Scientist: The binder covers a mostly helical surface of an acyl carrier protein from Actinomycetes, where acidic side chains surround a hydrophobic strip. We begin with a 75-residue minibinder.

Target: MTLQPTTSPLDVEELRAVVADALELPVEEVTDDARFKEDLDVDSLISLEIAVRIEEQYGIRIDDSDLADLGSFRRIAELVRDRVASRSAA

Starting binder: SEEEAVREIEELMDEAKEALRRGGDEREANRFLRTAIRIIRRIKDEEIYEKLKDKAFDVWLEFKRVIREREEANQ

Structure prediction before any mutation:
């Protein structure tokens, strides 16, 4: 899979598949508002895998301060959309 | 075995750090780290798991420092 062009809109369903793979769950179980820690019993190692996978897939930077934002798919999608847009604007 | 898995995890994390230090594509380093993380997830001994998880975070933080320094040098 190649990186998206910098001007393309975020493919949210591709991102959901990436996150579901990291969680080792069917994509249908990764709903926008499911909370990874509280609802899916995900620990911080899984959050790290998600961060590494997203950086690789989308060519963006996720800092240690961003790890708290990886608690649900909605938050991840917001983060990725923002960072992809910022990368393109820079 | 779990001992063999631990050795493989540590080798992968060393490979990740080496890939980054060579000035190569961070994608290779991330791949090594991601592979290590997936094996760590299979570790059943809780003390070993926590130790390796801490090491994986340390490696990732080192990536952030090296990449930031490299980007600043190129700016």
């Amino acid at each position: 899979m190649t990186l998206q062009p910098t001007t393309s809109p975020l493919d949210v369903e591709e991102l959901r598949a990436v996150v579901a793979d990291a969680l080792e769950l069917p994509v249908e179980e990764v709903t926008d508002d499911a909370r990874f820690k509280e609802d899916l019993d995900v620990d911080s190692l899984i959050s790290l895998e998600i961060a590494v996978r997203i950086e690789e897939q989308y060519g963006i930077r996720i800092d240690d301060s961003d790890l708290a934002d990886l608690g649900s798919f909605r938050r991840i999608a917001e983060l990725v959309r923002d960072r992809v847009a910022s990368r393109s604007a820079a | 075995s779990e001992e063999e898995a631990v050795r493989e995890i540590e080798e992968l994390m060393d490979e990740a750090k080496e890939a980054l230090r060579r000035g190569g594509d961070e994608r290779e380093a991330n791949r090594f780290l991601r592979t290590a993380i997936r094996i760590i997830r299979r570790i059943k001994d809780e003390e070993i798991y926590e130790k390796l998880k801490d090491k994986a975070f340390d490696v990732w933080l080192e990536f952030k420092r090296v990449i930031r320094e490299r980007e600043e040098a190129n700016q």

Colleague: Its second and third helices face that surface. All the structures and changes in binding here are predictions, not measurements.

Scientist: The first design pairs R38E with K53L. On helix 2, R38 forms salt bridges with target D21, E24 and E49. On helix 3, K53 bridges to target D43, hydrogen-bonds to S44 and rests on L45. What happens?

Colleague: It comes out behind in the prediction. The glutamate sits near the like charge of target E49, and the leucine keeps only L45. Both mutations remove positive charge from an acidic surface, so either could be responsible.

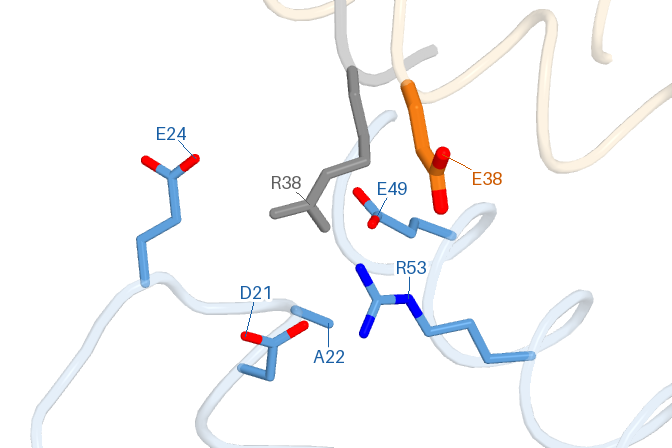
R38E near target D21, E24 and E49, with the old side chain gray, the new one orange and target residues blue. In every panel, a dashed line is a polar contact in that particular model; some don't hold up in repeat predictions, and the text doesn't count them.

Scientist: What about Y49I, on helix 3? The tyrosine hydrogen-bonds to target D43 and lies against D43 and L45.

Colleague: Computed binding goes down. Isoleucine makes no lasting contact, probably because it lacks the ring's reach and the hydroxyl.

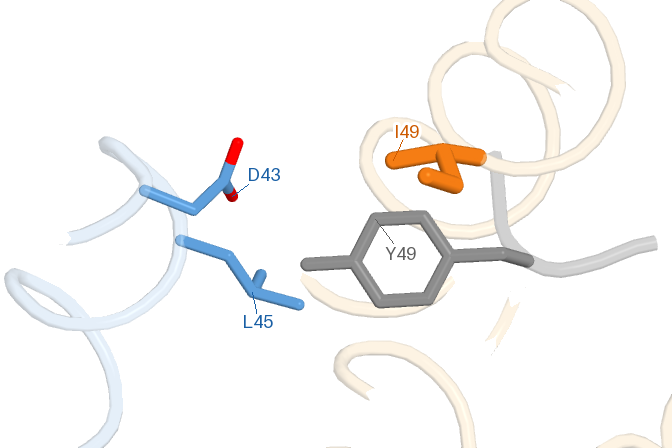
Y49I beside target D43 and L45.

Scientist: Next is R41K, on helix 2. The arginine bridges to target E24 and E49, hydrogen-bonds to the A22 backbone and touches E24 and I46.

Colleague: That is a predicted gain, so K41 enters the parent sequence. Lysine keeps those interactions and also packs against target E49. Its slimmer tip may fit better while supplying the same charge.

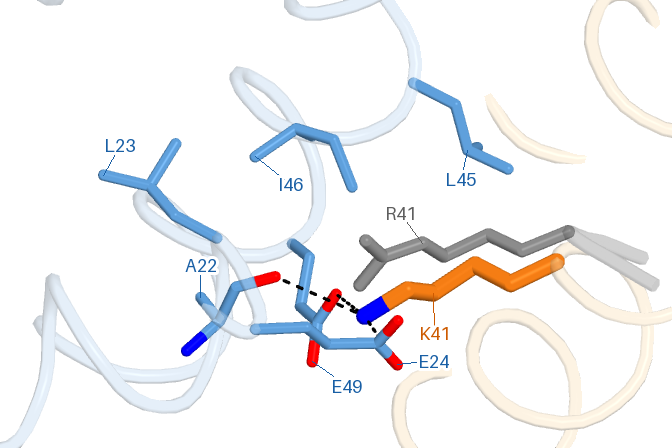
R41K among target A22, E24, I46 and E49.

Scientist: And W60A? This helix 3 tryptophan covers target L48, I62, D63, D64 and L67 and hydrogen-bonds to E55.

Colleague: The predicted loss is large. Alanine only grazes target L48, and binder F57 loses target L67. Removing the ring probably leaves the hydrophobic patch poorly covered.

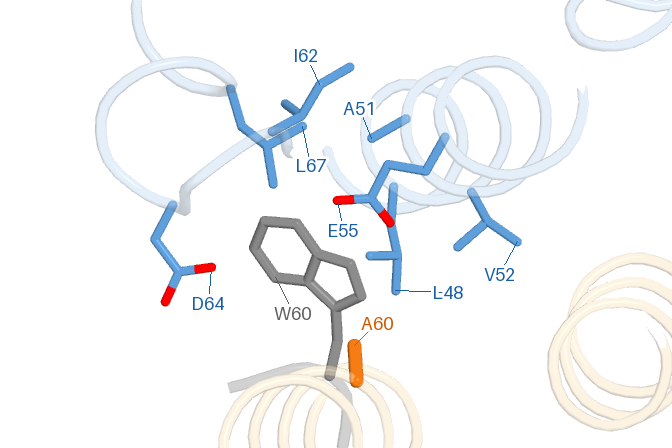
W60A facing target L48, E55, I62 and L67.

Scientist: Now N30L with R34Y, both on helix 2. N30 touches target V52. R34 contacts V52 and bridges to E56, but lies near the target's positive R53.

Colleague: The pair comes out ahead in the prediction, and both join the parent sequence. Leucine spans target V52, E55 and E56, while tyrosine rests on E49 and R53 and hydrogen-bonds to R53. Binder R27 and R31 pick up contacts with target E56. Better packing or relief of charge repulsion could explain it, but their shares are unknown.

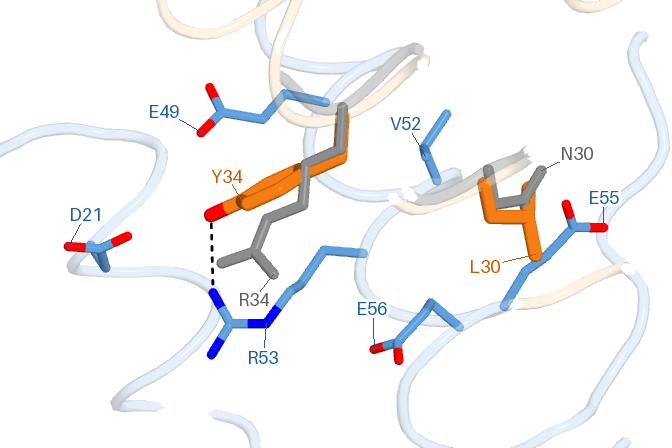
N30L and R34Y with target E49, V52, R53, E55 and E56.

Scientist: How does F57V with L61F fare? On helix 3, F57 lies on target S44, L48 and L67, and L61 on target D64.

Colleague: Computed binding goes down sharply. Valine scarcely reaches target L48, while the new phenylalanine keeps D64. The missing ring at 57 is the likelier cause, though this pair cannot establish that.

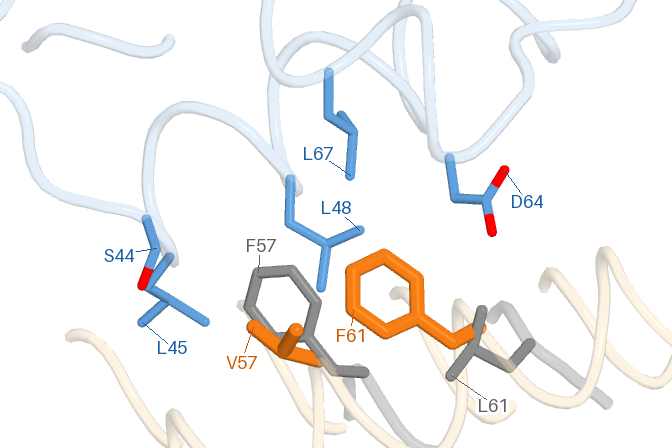
F57V and L61F opposite target S44, L48, D64 and L67.

Scientist: Suppose F57V comes with W60F instead. In this parent, W60 rests on target L48 and I62, beside F57's patch.

Colleague: It falls behind in the prediction. F60 reaches target L48, V52 and L67, but V57 again hardly touches L48. That shared mutation adds to the suspicion that valine is too small.

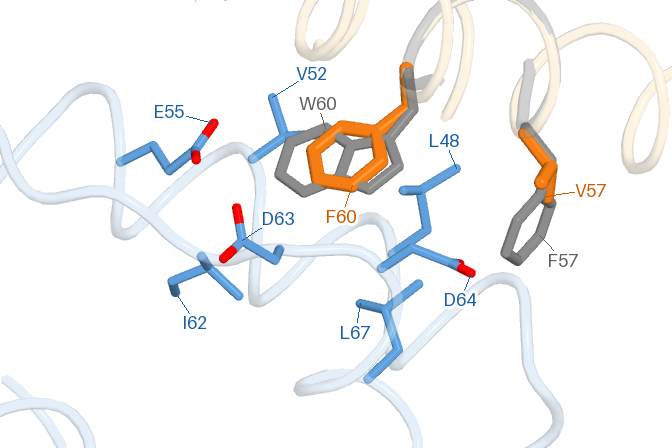
F57V and W60F near target L48, V52, I62 and L67.

Scientist: What of I40V with K41I? Binder I40 touches target L45, and K41 holds A22, E24, I46 and E49.

Colleague: They give a predicted loss. Valine keeps target L45 and isoleucine contacts L45 and I46, but the lysine's salt bridges and backbone hydrogen bond vanish. Those probably matter, though the smaller valine may contribute.

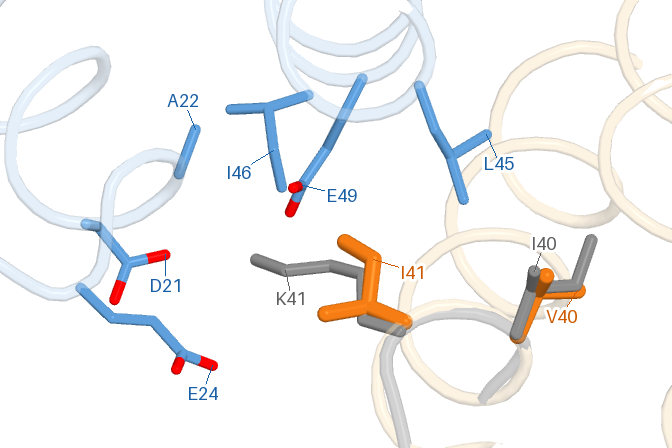
I40V and K41I with target A22, E24, L45, I46 and E49.

Scientist: Then L33D and I40F, where the helix 2 residues meet target V52 and L45, respectively?

Colleague: The design comes out far behind in the prediction. No reliable bound arrangement emerges, so new contacts cannot be read. A charge against valine or an oversized ring might disrupt the fit.

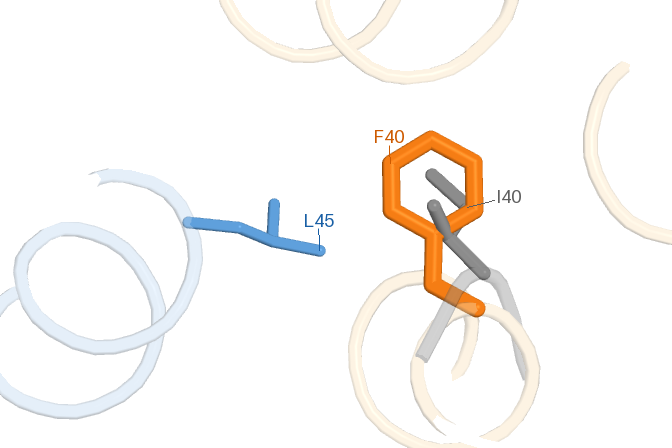
I40F beside target L45, with the variant overlaid on the parent's pose.

Scientist: Consider Y34Q with E71W. Y34 contacts target E49 and R53, and E71, late in helix 3, bridges to target R61.

Colleague: Computed binding stays about level, and the parent stands. Glutamine still leans on target R53, while tryptophan finds no stable partner. The tyrosine's hydrogen bond and that outer salt bridge may be dispensable, unless opposing effects cancel.

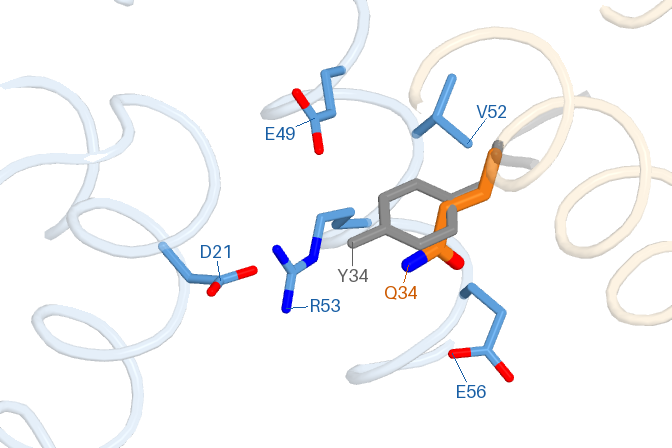
Y34Q near target E49 and R53.

Scientist: And I67A, where the helix 3 isoleucine just brushes target R61?

Colleague: The prediction hardly moves, so the parent stays. Alanine brushes R61 too, suggesting that this position contributes little.

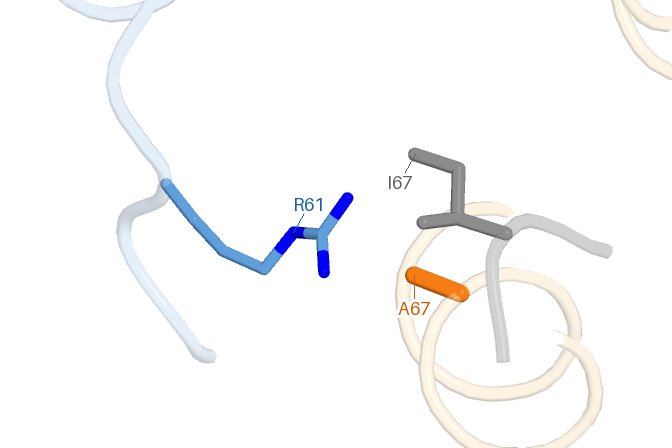
I67A beside target R61.

Scientist: What does L61F do alone, replacing the leucine against target D64?

Colleague: There is essentially no predicted change, and the parent keeps leucine. The ring makes the same contact, which points to F57V as the main trouble in their earlier pairing.

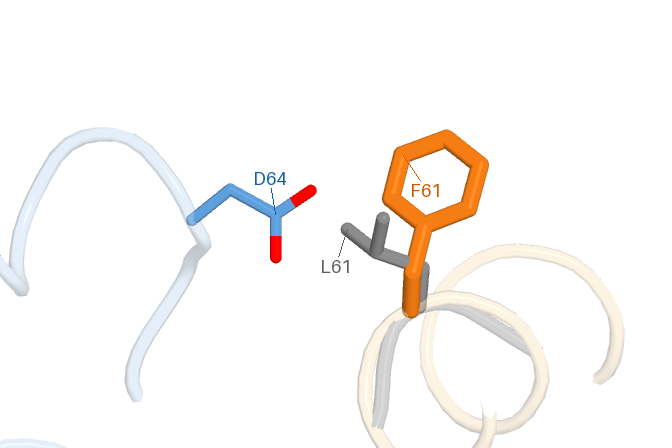
L61F against target D64.

Scientist: Take R38K with Y49D. R38 now bridges to target D21 and E49, and Y49 lies against target D43 and L45.

Colleague: That brings a large predicted loss. Lysine retains both bridges, but aspartate has no persistent contact. Losing the tyrosine and placing negative charge near target D43 seems the likelier cause, although R38K is not cleared.

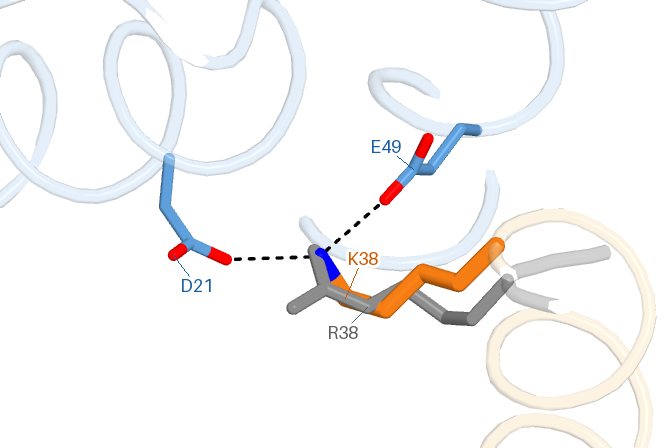
R38K with target D21 and E49.

Scientist: How about K41A with F57Y? K41 bridges to target E24 and E49, and F57 covers target S44, L48 and L67.

Colleague: Computed binding goes down. Alanine merely skims target L45. Tyrosine keeps L48 and L67 and trades S44 for D64, with a hydrogen bond. Losing the lysine probably hurts, but the tyrosine's own effect is unresolved.

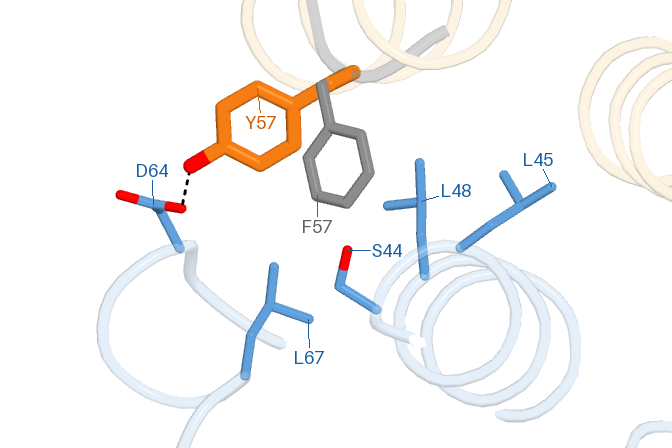
F57Y among target S44, L48, D64 and L67.

Scientist: And L30H, replacing the leucine across target V52, E55 and E56?

Colleague: It is roughly even in the prediction and is not adopted. Histidine keeps all three and hydrogen-bonds to E55, while binder Y34 loses its hydrogen bond to target R53. The changes may offset each other.

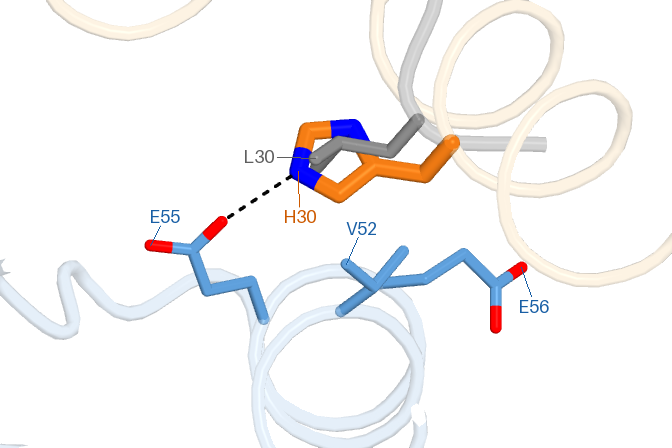
L30H facing target V52, E55 and E56.

Scientist: What about R27A with R38K? On helix 2, R27 rests on target E56 and hydrogen-bonds to its backbone, while R38 bridges to target D21 and E49.

Colleague: This design comes out behind in the prediction. Alanine loses hold of E56, and lysine keeps both bridges. The contacts implicate R27A, yet both designs containing R38K lose ground, so doubt remains.

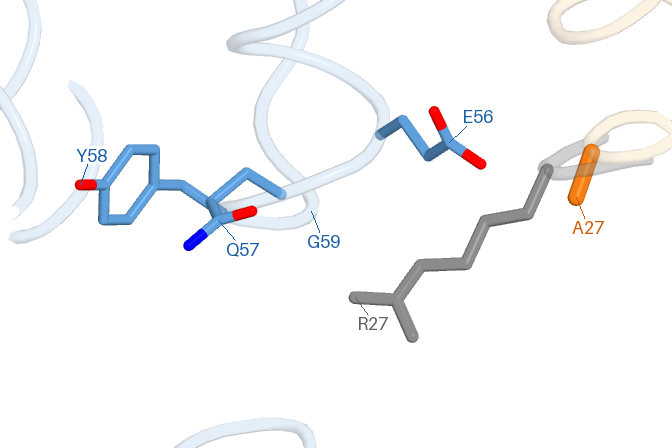
R27A near target E56 and Q57.

Scientist: Now I37M with E71Q. I37, in the middle of helix 2, sits on target L45, L48 and E49, and E71 bridges to target R61.

Colleague: Computed binding goes down steeply. Methionine keeps those partners and adds target V52, which binder L33 loses. Glutamine hydrogen-bonds to target R61. The contacts do not explain so large a drop. Since E71W was tolerated in another pair, I suspect methionine's shape or flexibility.

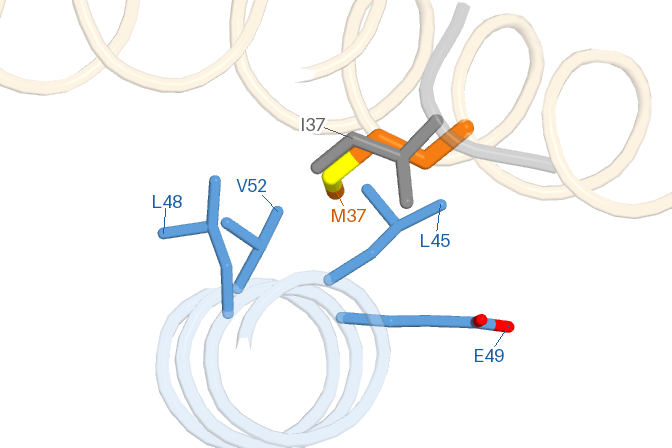
I37M among target L45, L48, E49 and V52.

Scientist: And W60F alone, replacing the tryptophan on target L48 and I62?

Colleague: Predicted binding is about unchanged, so W60 stays. Phenylalanine covers target L48, V52 and L67. A smaller aromatic ring apparently suffices, again implicating F57V in their joint loss.

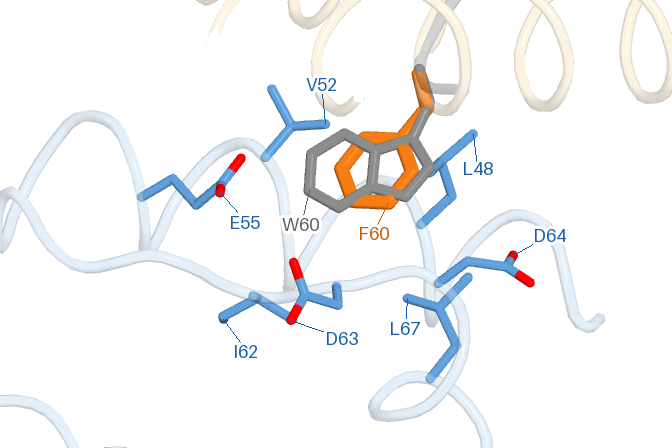
W60F with target L48, V52, I62 and L67.

Scientist: Which design is best overall?

Colleague: The one carrying N30L, R34Y and R41K, which is far ahead of the start in the prediction and has a confidently modelled interface.

Final binder: SEEEAVREIEELMDEAKEALRRGGDEREALRFLYTAIRIIKRIKDEEIYEKLKDKAFDVWLEFKRVIREREEANQ

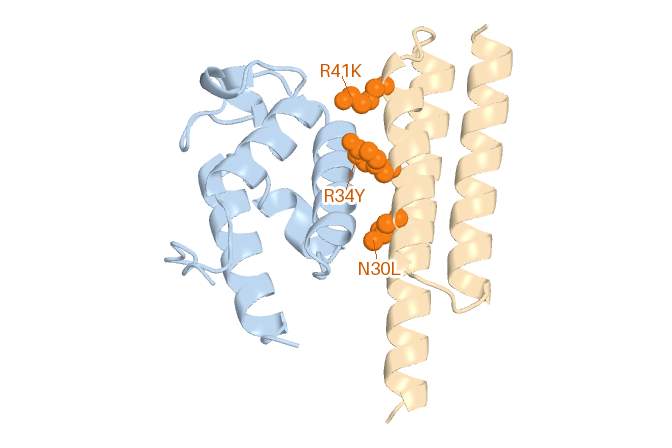
The final complex, with the target pale blue, the binder pale orange and the N30L, R34Y and R41K side chains as orange spheres.

Scientist: So what does this target want from a binder?

Colleague: The predictions favor aromatic rings at binder positions 57 and 60, over the patch around target L48, and tyrosine at 49, against target D43 and L45. They favor keeping binder L33, I37 and I40 along the hydrophobic strip, though that evidence comes from paired mutations.

Around the strip, they favor positive side chains facing target acids: lysine at 41 and, less certainly, binder R27, R38 and K53. Near target V52 and R53, binder L30 with Y34 is favored, with room for histidine at 30 and probably glutamine at 34. Binder positions 61 and 67 look tolerant.

The predictions argue against small side chains in place of the rings at 49, 57 and 60, and against new negative charge facing the acidic rim or the hydrophobic strip.